Engineer: The target is a Patescibacteria protein containing an RNA polymerase sigma factor 70 region 4 type 2 domain. Its site is largely helical, mixing hydrophobic and basic side chains.

The target sequence: MTNLDKAISILPEHYRKVLELRFDKKFTIHETAEYMNLEMVAVRNLQYRALKELNQVLAELHRANAISKKYS

The starting binder, an 89-residue minibinder: MKKKITLEDFEKAKEELLEVAKILGKSPDRAEAKAEFQKAMFEFSEVFDELIDQAIEAGLGNSPELMQVMASYLEAGDQANYYFYEANQ

The predicted pose of the binder on its target:
């Protein structure tokens, strides 16, 4: 299991949903917009915020791993 | 037939966005500049989205290279926002 999979799984629901549709379901932005009943611009804004949160979570996971290695 | 987006295309789009953000950040007509800035951000995001689509189609959805592109996309967005909204305050 990758850090990416872990990080997506713990995001708030709306962020997790858009990333799952894009990465797991391989939906384009257009297909995601149709599925979520949102405008494409709204999906892109949501994706941008989701990616920012994802990047923050990835950074936290990397810090937690470094701490764990120090004390294991 | 579908045109492939390269990493070079992404880097060019990023450089263009940042230059446009700097120019528009100095524009006195803030409403017009904001509309143009949002359009530039949208167009840059289209390039990023196509590159992501290509990577996912190729089975590279969790590759280190894609993670670097995602990080670069986020950094570019933050930098562009800084140039447009904050650098000239």
């Amino acid at each position: 299991m990758t850090n990416l999979d872990k990080a997506i799984s713990i995001l708030p629901e709306h962020y997790r949903k858009v990333l799952e549709l894009r990465f797991d379901k391989k939906f384009t932005i257009h297909e995601t917009a149709e599925y979520m009943n949102l405008e494409m611009v709204a999906v892109r804004n949501l994706q941008y915020r989701a990616l920012k949160e994802l990047n923050q979570v990835l950074a936290e996971l990397h810090r937690a791993n470094a701490i764990s290695k120090k004390y294991s | 037939m579908k045109k492939k987006i390269t990493l070079e295309d992404f880097e060019k789009a990023k450089e263009e966005l940042l230059e446009v953000a700097k120019i528009l950040g100095k524009s006195p007509d803030r409403a017009e500049a904001k509309a143009e800035f949002q359009k530039a951000m949208f167009e840059f995001s289209e390039v990023f989205d196509e590159l992501i689509d290509q990577a996912i189609e190729a089975g590279l959805g969790n590759s280190p290279e894609l993670m670097q592109v995602m990080a670069s996309y986020l950094e570019a967005g933050d930098q562009a926002n800084y140039y447009f909204y904050e650098a000239n305050q």

Analyst: The binder meets that site mainly with its second and third helices and the loop between them. All structures and binding outcomes here are computed, not measured.

Engineer: Would the binder bind better or worse after Asp53Ile?

Analyst: Far better, by prediction, so this becomes the incumbent. Asp53, on helix 2, forms a salt bridge with the target's Arg22. Isoleucine instead rests against the target's Phe23 and Lys26. Covering an aromatic ring and a lysine's hydrocarbon stem seems worth more than that charge pair.

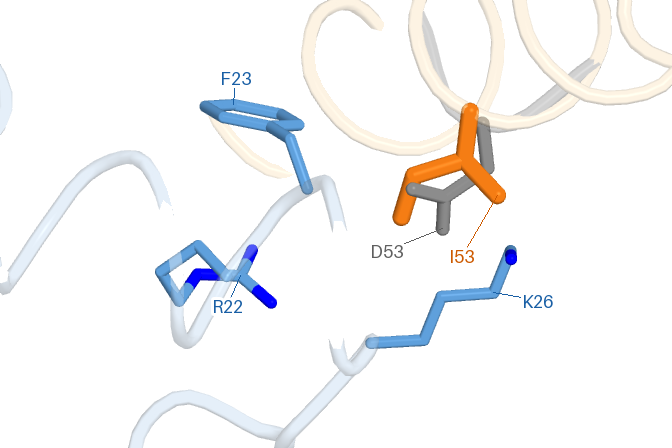
Asp53Ile by target Arg22, Phe23 and Lys26, with the old binder overlaid on the new pose, the old side chain gray, the new orange and target residues blue. Each close-up shows one of several predicted models, with close polar atoms joined by dashes; the text follows the consensus of the predictions, so the two can differ.

Engineer: What's the binding verdict on Met70Arg?

Analyst: Unfavorable: much weaker predicted binding. Met70, on helix 3, lies against the target's Leu51, Leu54 and Asn55. Arginine adds a hydrogen bond to Asn55 but loses Leu51, and its charge probably sits poorly among leucines.

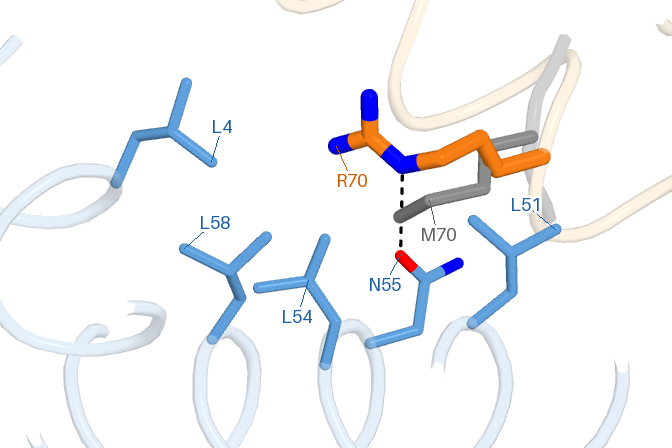
Met70Arg with target Leu51, Leu54 and Asn55.

Engineer: Does Asp49Ser leave the target bound more firmly than the incumbent does?

Analyst: No, less firmly, as modelled. Serine keeps this helix 2 position's contact with the target's Phe23 and hydrogen bond to Gln47. But the salt bridge to the target's Arg22 becomes a neutral hydrogen bond, which may explain the loss.

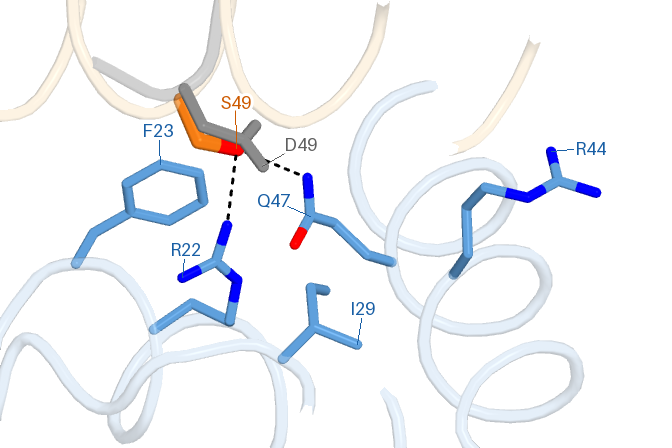
Asp49Ser with target Arg22, Phe23 and Gln47.

Engineer: Could you check whether Glu57Tyr gives the target a stronger partner?

Analyst: No, a far weaker one is predicted. Glu57, on helix 2, lies along the target's Lys26 and pairs with its charge. Tyrosine cannot make that salt bridge, a plausible cause, though the variant has no reliable placement to inspect.

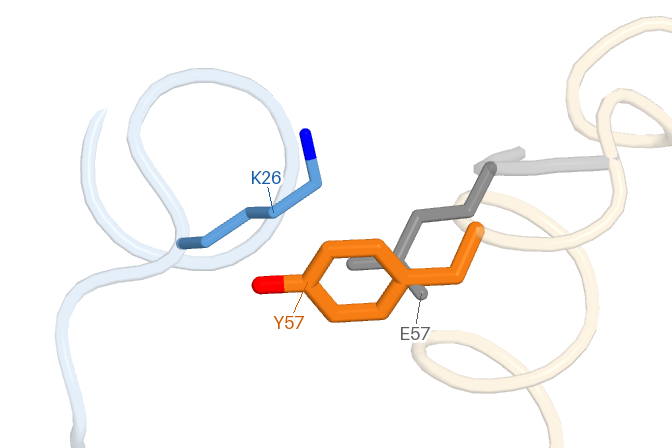
Glu57Tyr with target Lys26.

Engineer: If I introduce Tyr73Ile, what happens to binding?

Analyst: Predicted binding decreases sharply. Tyr73, on helix 3, leans against the target's Tyr48 and Leu51. With isoleucine the complex is uncertain; perhaps a shorter, branched side chain cannot replace the broad ring.

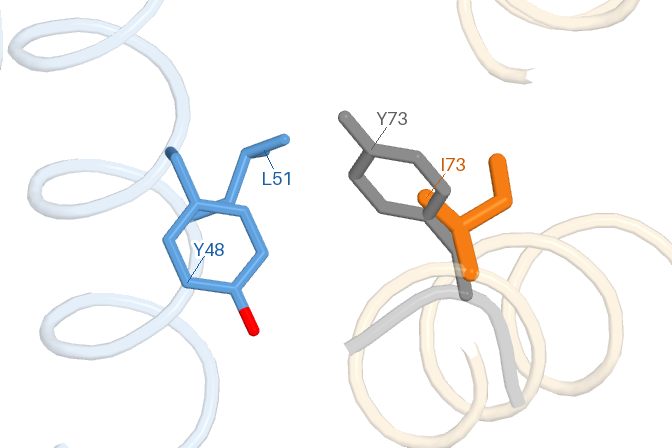
Tyr73Ile, overlaid on the earlier pose, with target Tyr48 and Leu51.

Engineer: Say whether Phe42Asn + Ile53Asp + Val69Ile + Leu74Tyr hurts or helps.

Analyst: It hurts badly in the prediction, and the binder sits differently. On helix 2, position 42 loses the target's Val41 and Arg44, while 53 gives up Phe23 and Lys26 and pairs with Arg22 again. On helix 3, position 69 has no consistent contact either way, and 74 leaves the target's Leu51, Lys52 and Asn55 for Arg44 and Asn45. Undoing Ile53 is a suspect, but no edit is isolated.

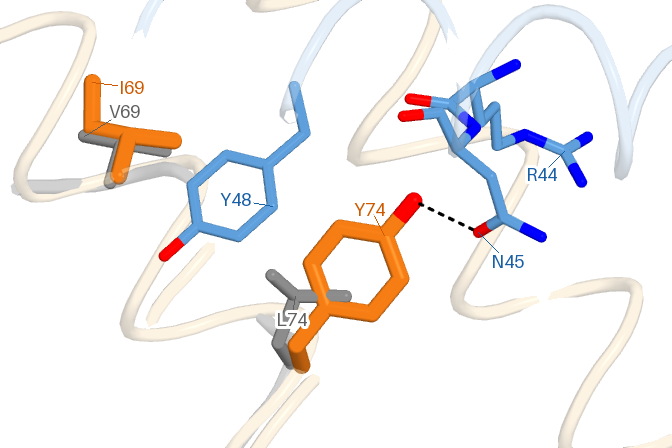
Leu74Tyr and Val69Ile, with the old binder overlaid on the new pose, and target Arg44, Asn45 and Tyr48.

Engineer: Is binding better or worse after Ser45Thr + Asp49Ser + Glu57Asp + Asn62Asp?

Analyst: Better, as computed, and all four enter the incumbent. In the loop, Asn62 only grazes the target, whereas Asp62 touches its Thr2 and Asn3 and hydrogen-bonds to the backbone of Asn3 and Leu4. Aspartate suits the exposed amides at a helix's start.

On helix 2, Thr45 makes only light contact, Asp57 keeps the salt bridge to the target's Lys26, and Ser49 hydrogen-bonds to its Arg22. The binder's Glu46 now pairs with Arg22, perhaps offsetting Asp49Ser, which loses on its own. The credit belongs to the set.

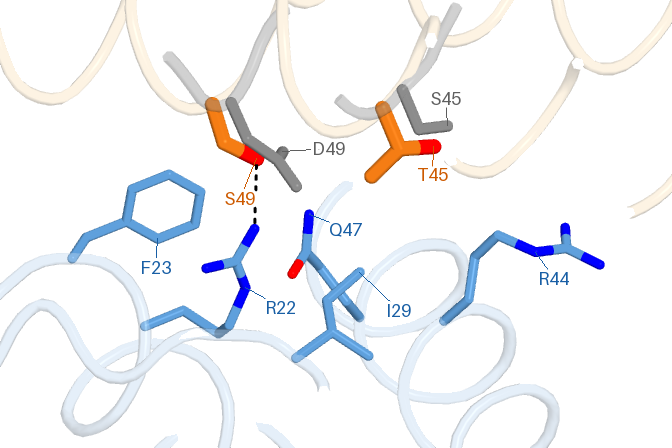
Asp49Ser and Ser45Thr with target Arg22, Phe23, Ile29, Arg44 and Gln47.

Engineer: What's the verdict on Ile56Lys?

Analyst: Unfavorable: modelled binding is far weaker. Ile56, on helix 2, touches the target's Leu4. Lysine keeps that, reaches Phe23 and forms salt bridges with Asp5 and Asp24, while the binder's Asp62 loses its bond to the Leu4 backbone. The new contacts don't explain the drop; burying a charge and disturbing the loop might.

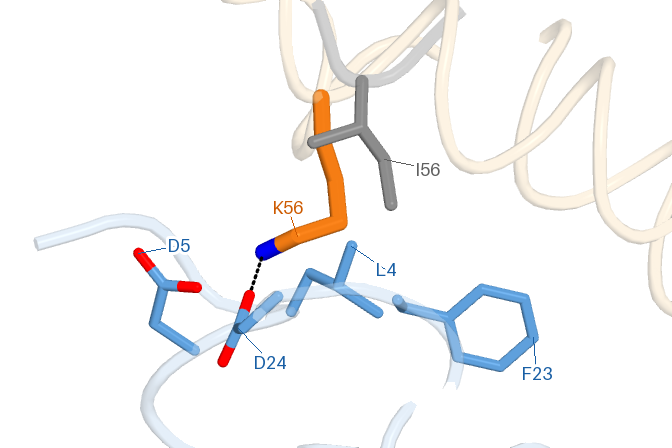
Ile56Lys with target Leu4, Asp5, Phe23 and Asp24.

Engineer: Does Glu46Val + Ile52Leu + Met70Lys + Asp78Glu hold the target more firmly than the incumbent?

Analyst: No, much less firmly by prediction, with no dependable arrangement. In the incumbent, Glu46 pairs with the target's Arg22, Ile52 touches Phe23, Met70 meets Leu54 and Asn55, and Asp78 bonds to Tyr48 and Lys52. Removing an acid and putting charge at 70 are both plausible causes, but they cannot be separated.

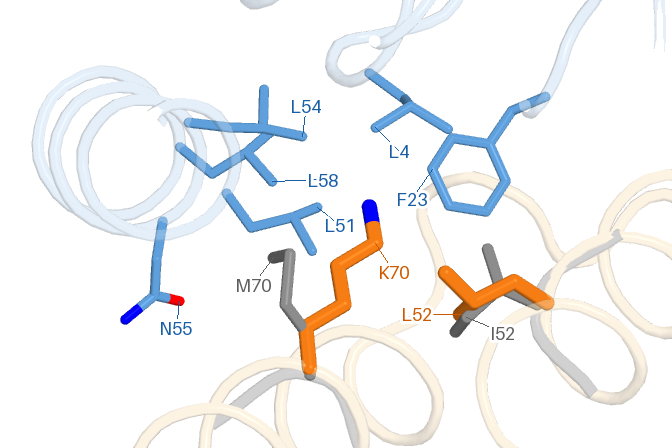
Met70Lys and Ile52Leu, overlaid on the earlier pose, with target Phe23, Leu54 and Asn55.

Engineer: Would Met70Asp give the target a stronger partner?

Analyst: No, a much weaker one is expected, and its position on the target is unresolved. Methionine covers the target's Leu54 and Asn55. Since both arginine and aspartate lose here, the position probably needs a nonpolar side chain.

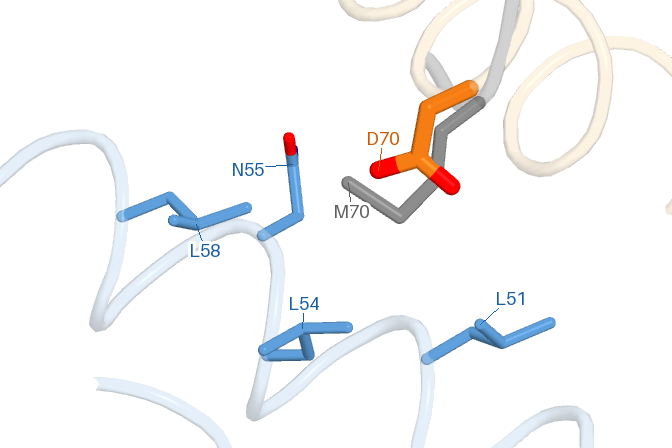
Met70Asp, overlaid on the earlier pose, with target Leu51, Leu54 and Asn55.

Engineer: What happens to binding if I introduce Leu74Tyr alone?

Analyst: Predicted binding stays about the same, so Leu74 remains. Both side chains touch the target's Tyr48, Leu51, Lys52 and Asn55. Tyrosine adds a hydrogen bond to Asn55, while neighboring contacts come and go, including the loss of the binder's Tyr73 against Tyr48. The changes apparently balance, suggesting this edit alone does not account for the earlier altered pose.

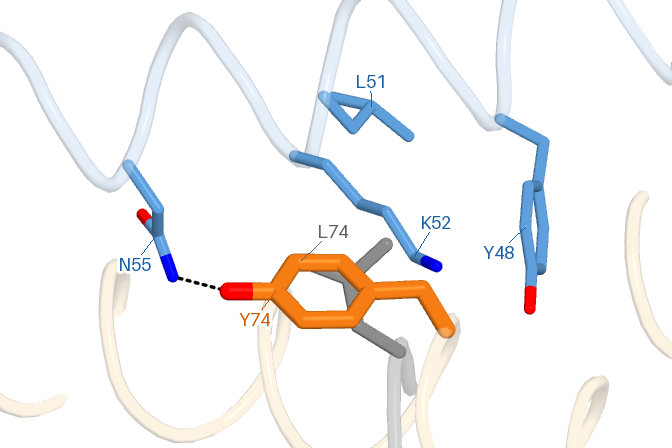
Leu74Tyr with target Tyr48, Leu51, Lys52 and Asn55.

Engineer: Does Asp62Phe hurt or help?

Analyst: It hurts predicted binding greatly. The ring touches the target's Leu4 but cannot reproduce aspartate's hydrogen bonds to the Asn3 and Leu4 backbone. The binder's Ile56 also loses Leu4. Hydrophobic contact seems a poor substitute here.

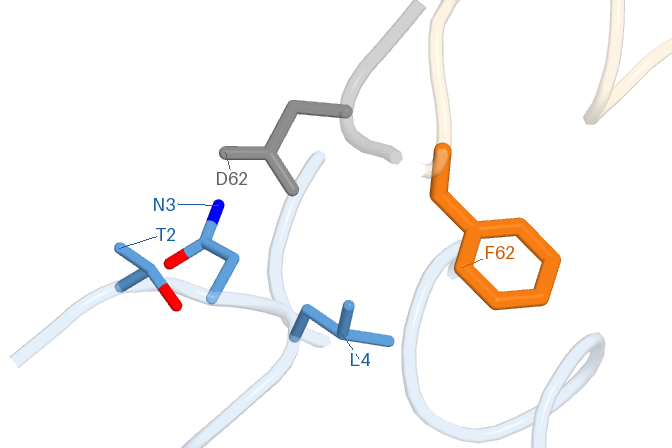
Asp62Phe with target Thr2, Asn3 and Leu4.

Engineer: Better or worse after Asp62Lys?

Analyst: Worse, in the model. Lysine touches the target's Leu4 and forms a salt bridge with Asp5, but the backbone bonds vanish again, as does the binder's Ile56 contact with Leu4. Both replacements point to a need for a short hydrogen-bond acceptor.

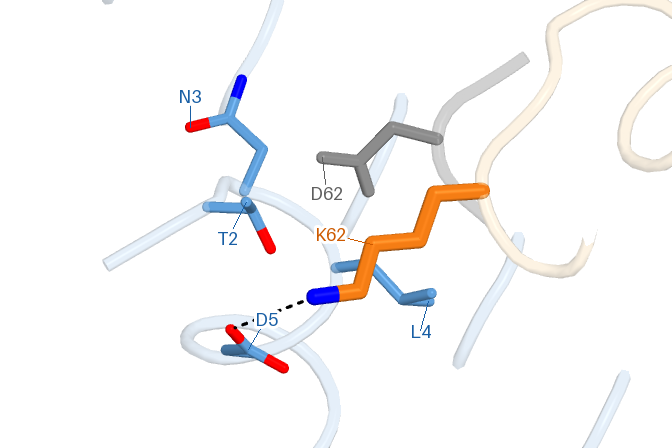
Asp62Lys with target Asn3, Leu4 and Asp5.

Engineer: And the verdict on Ile52Lys?

Analyst: Unfavorable: far weaker computed binding, with no trustworthy pose. Ile52, on helix 2, sits against the target's Phe23. Lysine would likely carry a charge into that hydrophobic contact, away from water.

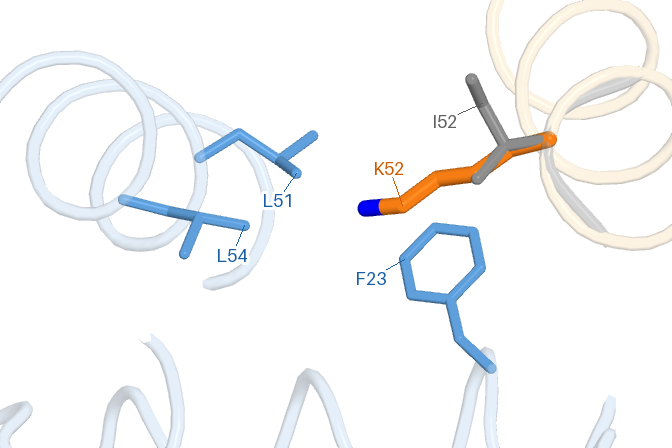
Ile52Lys, overlaid on the earlier pose, with target Phe23, Leu51 and Leu54.

Engineer: Is the target bound more firmly with Asp57Asn than with the incumbent?

Analyst: No, far less firmly, according to the prediction. Asparagine is nearly the same size, but the salt bridge to the target's Lys26 becomes a hydrogen bond. With tyrosine also losing here, and both acids appearing in incumbents, negative charge looks like the requirement.

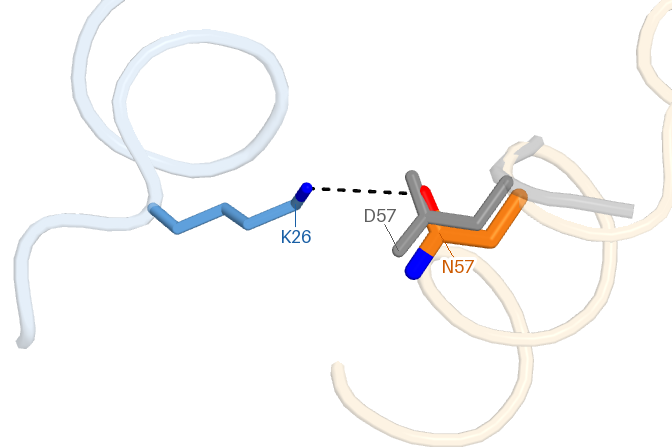
Asp57Asn with target Lys26.

Engineer: Could you check whether Ile52Phe makes a stronger partner?

Analyst: Yes, a stronger one is predicted, and it becomes the incumbent. Isoleucine touches the target's Phe23, while phenylalanine reaches both Phe23 and Leu4. The larger ring probably fills this hydrophobic space better, without lysine's charge.

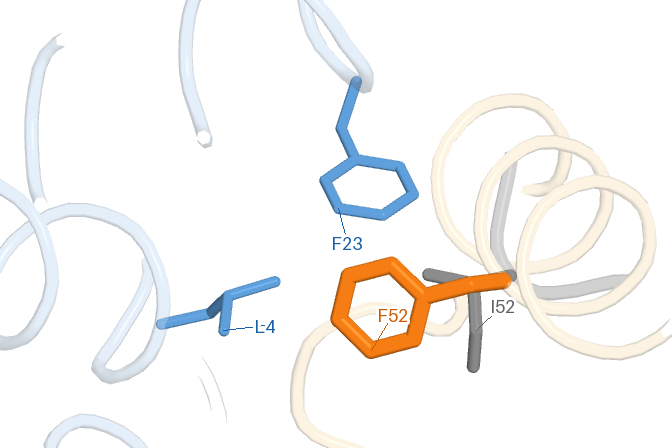
Ile52Phe with target Leu4 and Phe23.

Engineer: If I introduce Met41Phe + Phe42Leu + Glu46Gln + Ser49Val, what happens to binding?

Analyst: It is expected to fall steeply, and the complex cannot be placed reliably. All four lie on helix 2. In the incumbent, Met41 brushes the target's Arg44, Phe42 covers Ile29 and Met40, Glu46 pairs with Arg22, and Ser49 hydrogen-bonds to Arg22 and Gln47. Stripping Arg22 of both its acid and its hydroxyl partner could matter, though no single edit can be blamed.

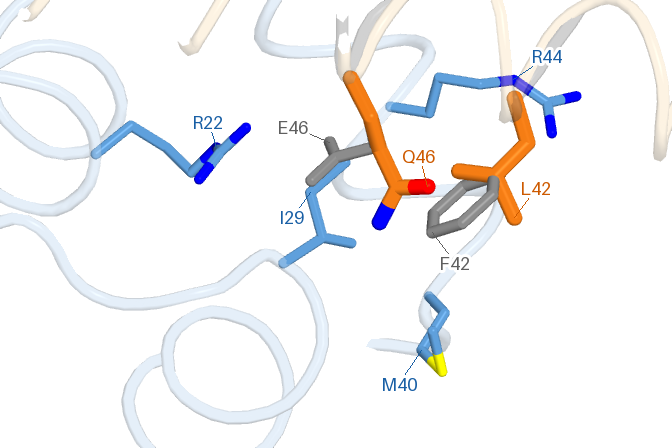
Phe42Leu and Glu46Gln, overlaid on the earlier pose, with target Arg22, Ile29 and Met40.

Engineer: Which design is best overall?

Analyst: The one carrying Ser45Thr + Asp49Ser + Ile52Phe + Asp53Ile + Glu57Asp + Asn62Asp. It is predicted to bind far better than the start, with a confidently modelled interface.

Its sequence: MKKKITLEDFEKAKEELLEVAKILGKSPDRAEAKAEFQKAMFEFTEVFSELFIQAIDAGLGDSPELMQVMASYLEAGDQANYYFYEANQ

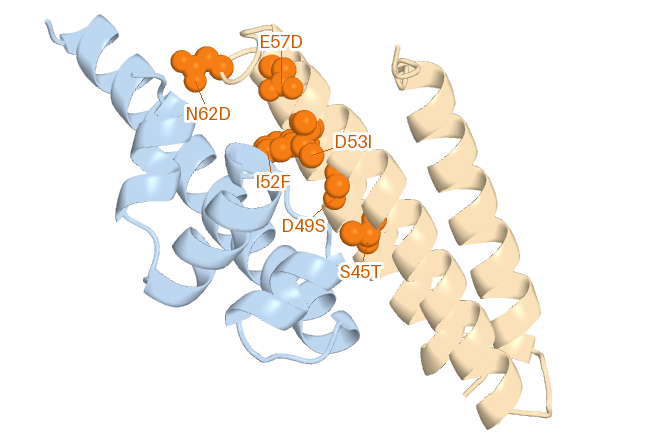
The whole final complex, target pale blue and binder pale orange, with side chains that differ from the start as orange spheres.

Engineer: What does this target want from a binder?

Analyst: The predictions favor a hydrophobic center with well-placed acids around it. On helix 2, the binder's Phe52, Ile53 and Ile56 cover the target's Leu4 and Phe23. On helix 3, Met70 and the aromatic Tyr73 cover its Leu54, Tyr48 and Leu51, while 74 accepts leucine or tyrosine.

They also favor an acid at binder position 57 for the target's Lys26, and aspartate at 62 for the backbone of its Asn3 and Leu4. The target's Arg22 seems to want an acid nearby, supplied by Glu46 with support from Ser49. The binder's Phe42, Phe48 and Asp78 contribute contacts too, though none is tested alone.

The predictions argue against charges at binder positions 52, 56 and 70, aspartate at 53, isoleucine at 73, neutralizing 57, and long or bulky side chains at 62. An extra salt bridge or hydrogen bond is no reason to expect stronger binding if it costs hydrophobic packing or the loop's backbone bonds.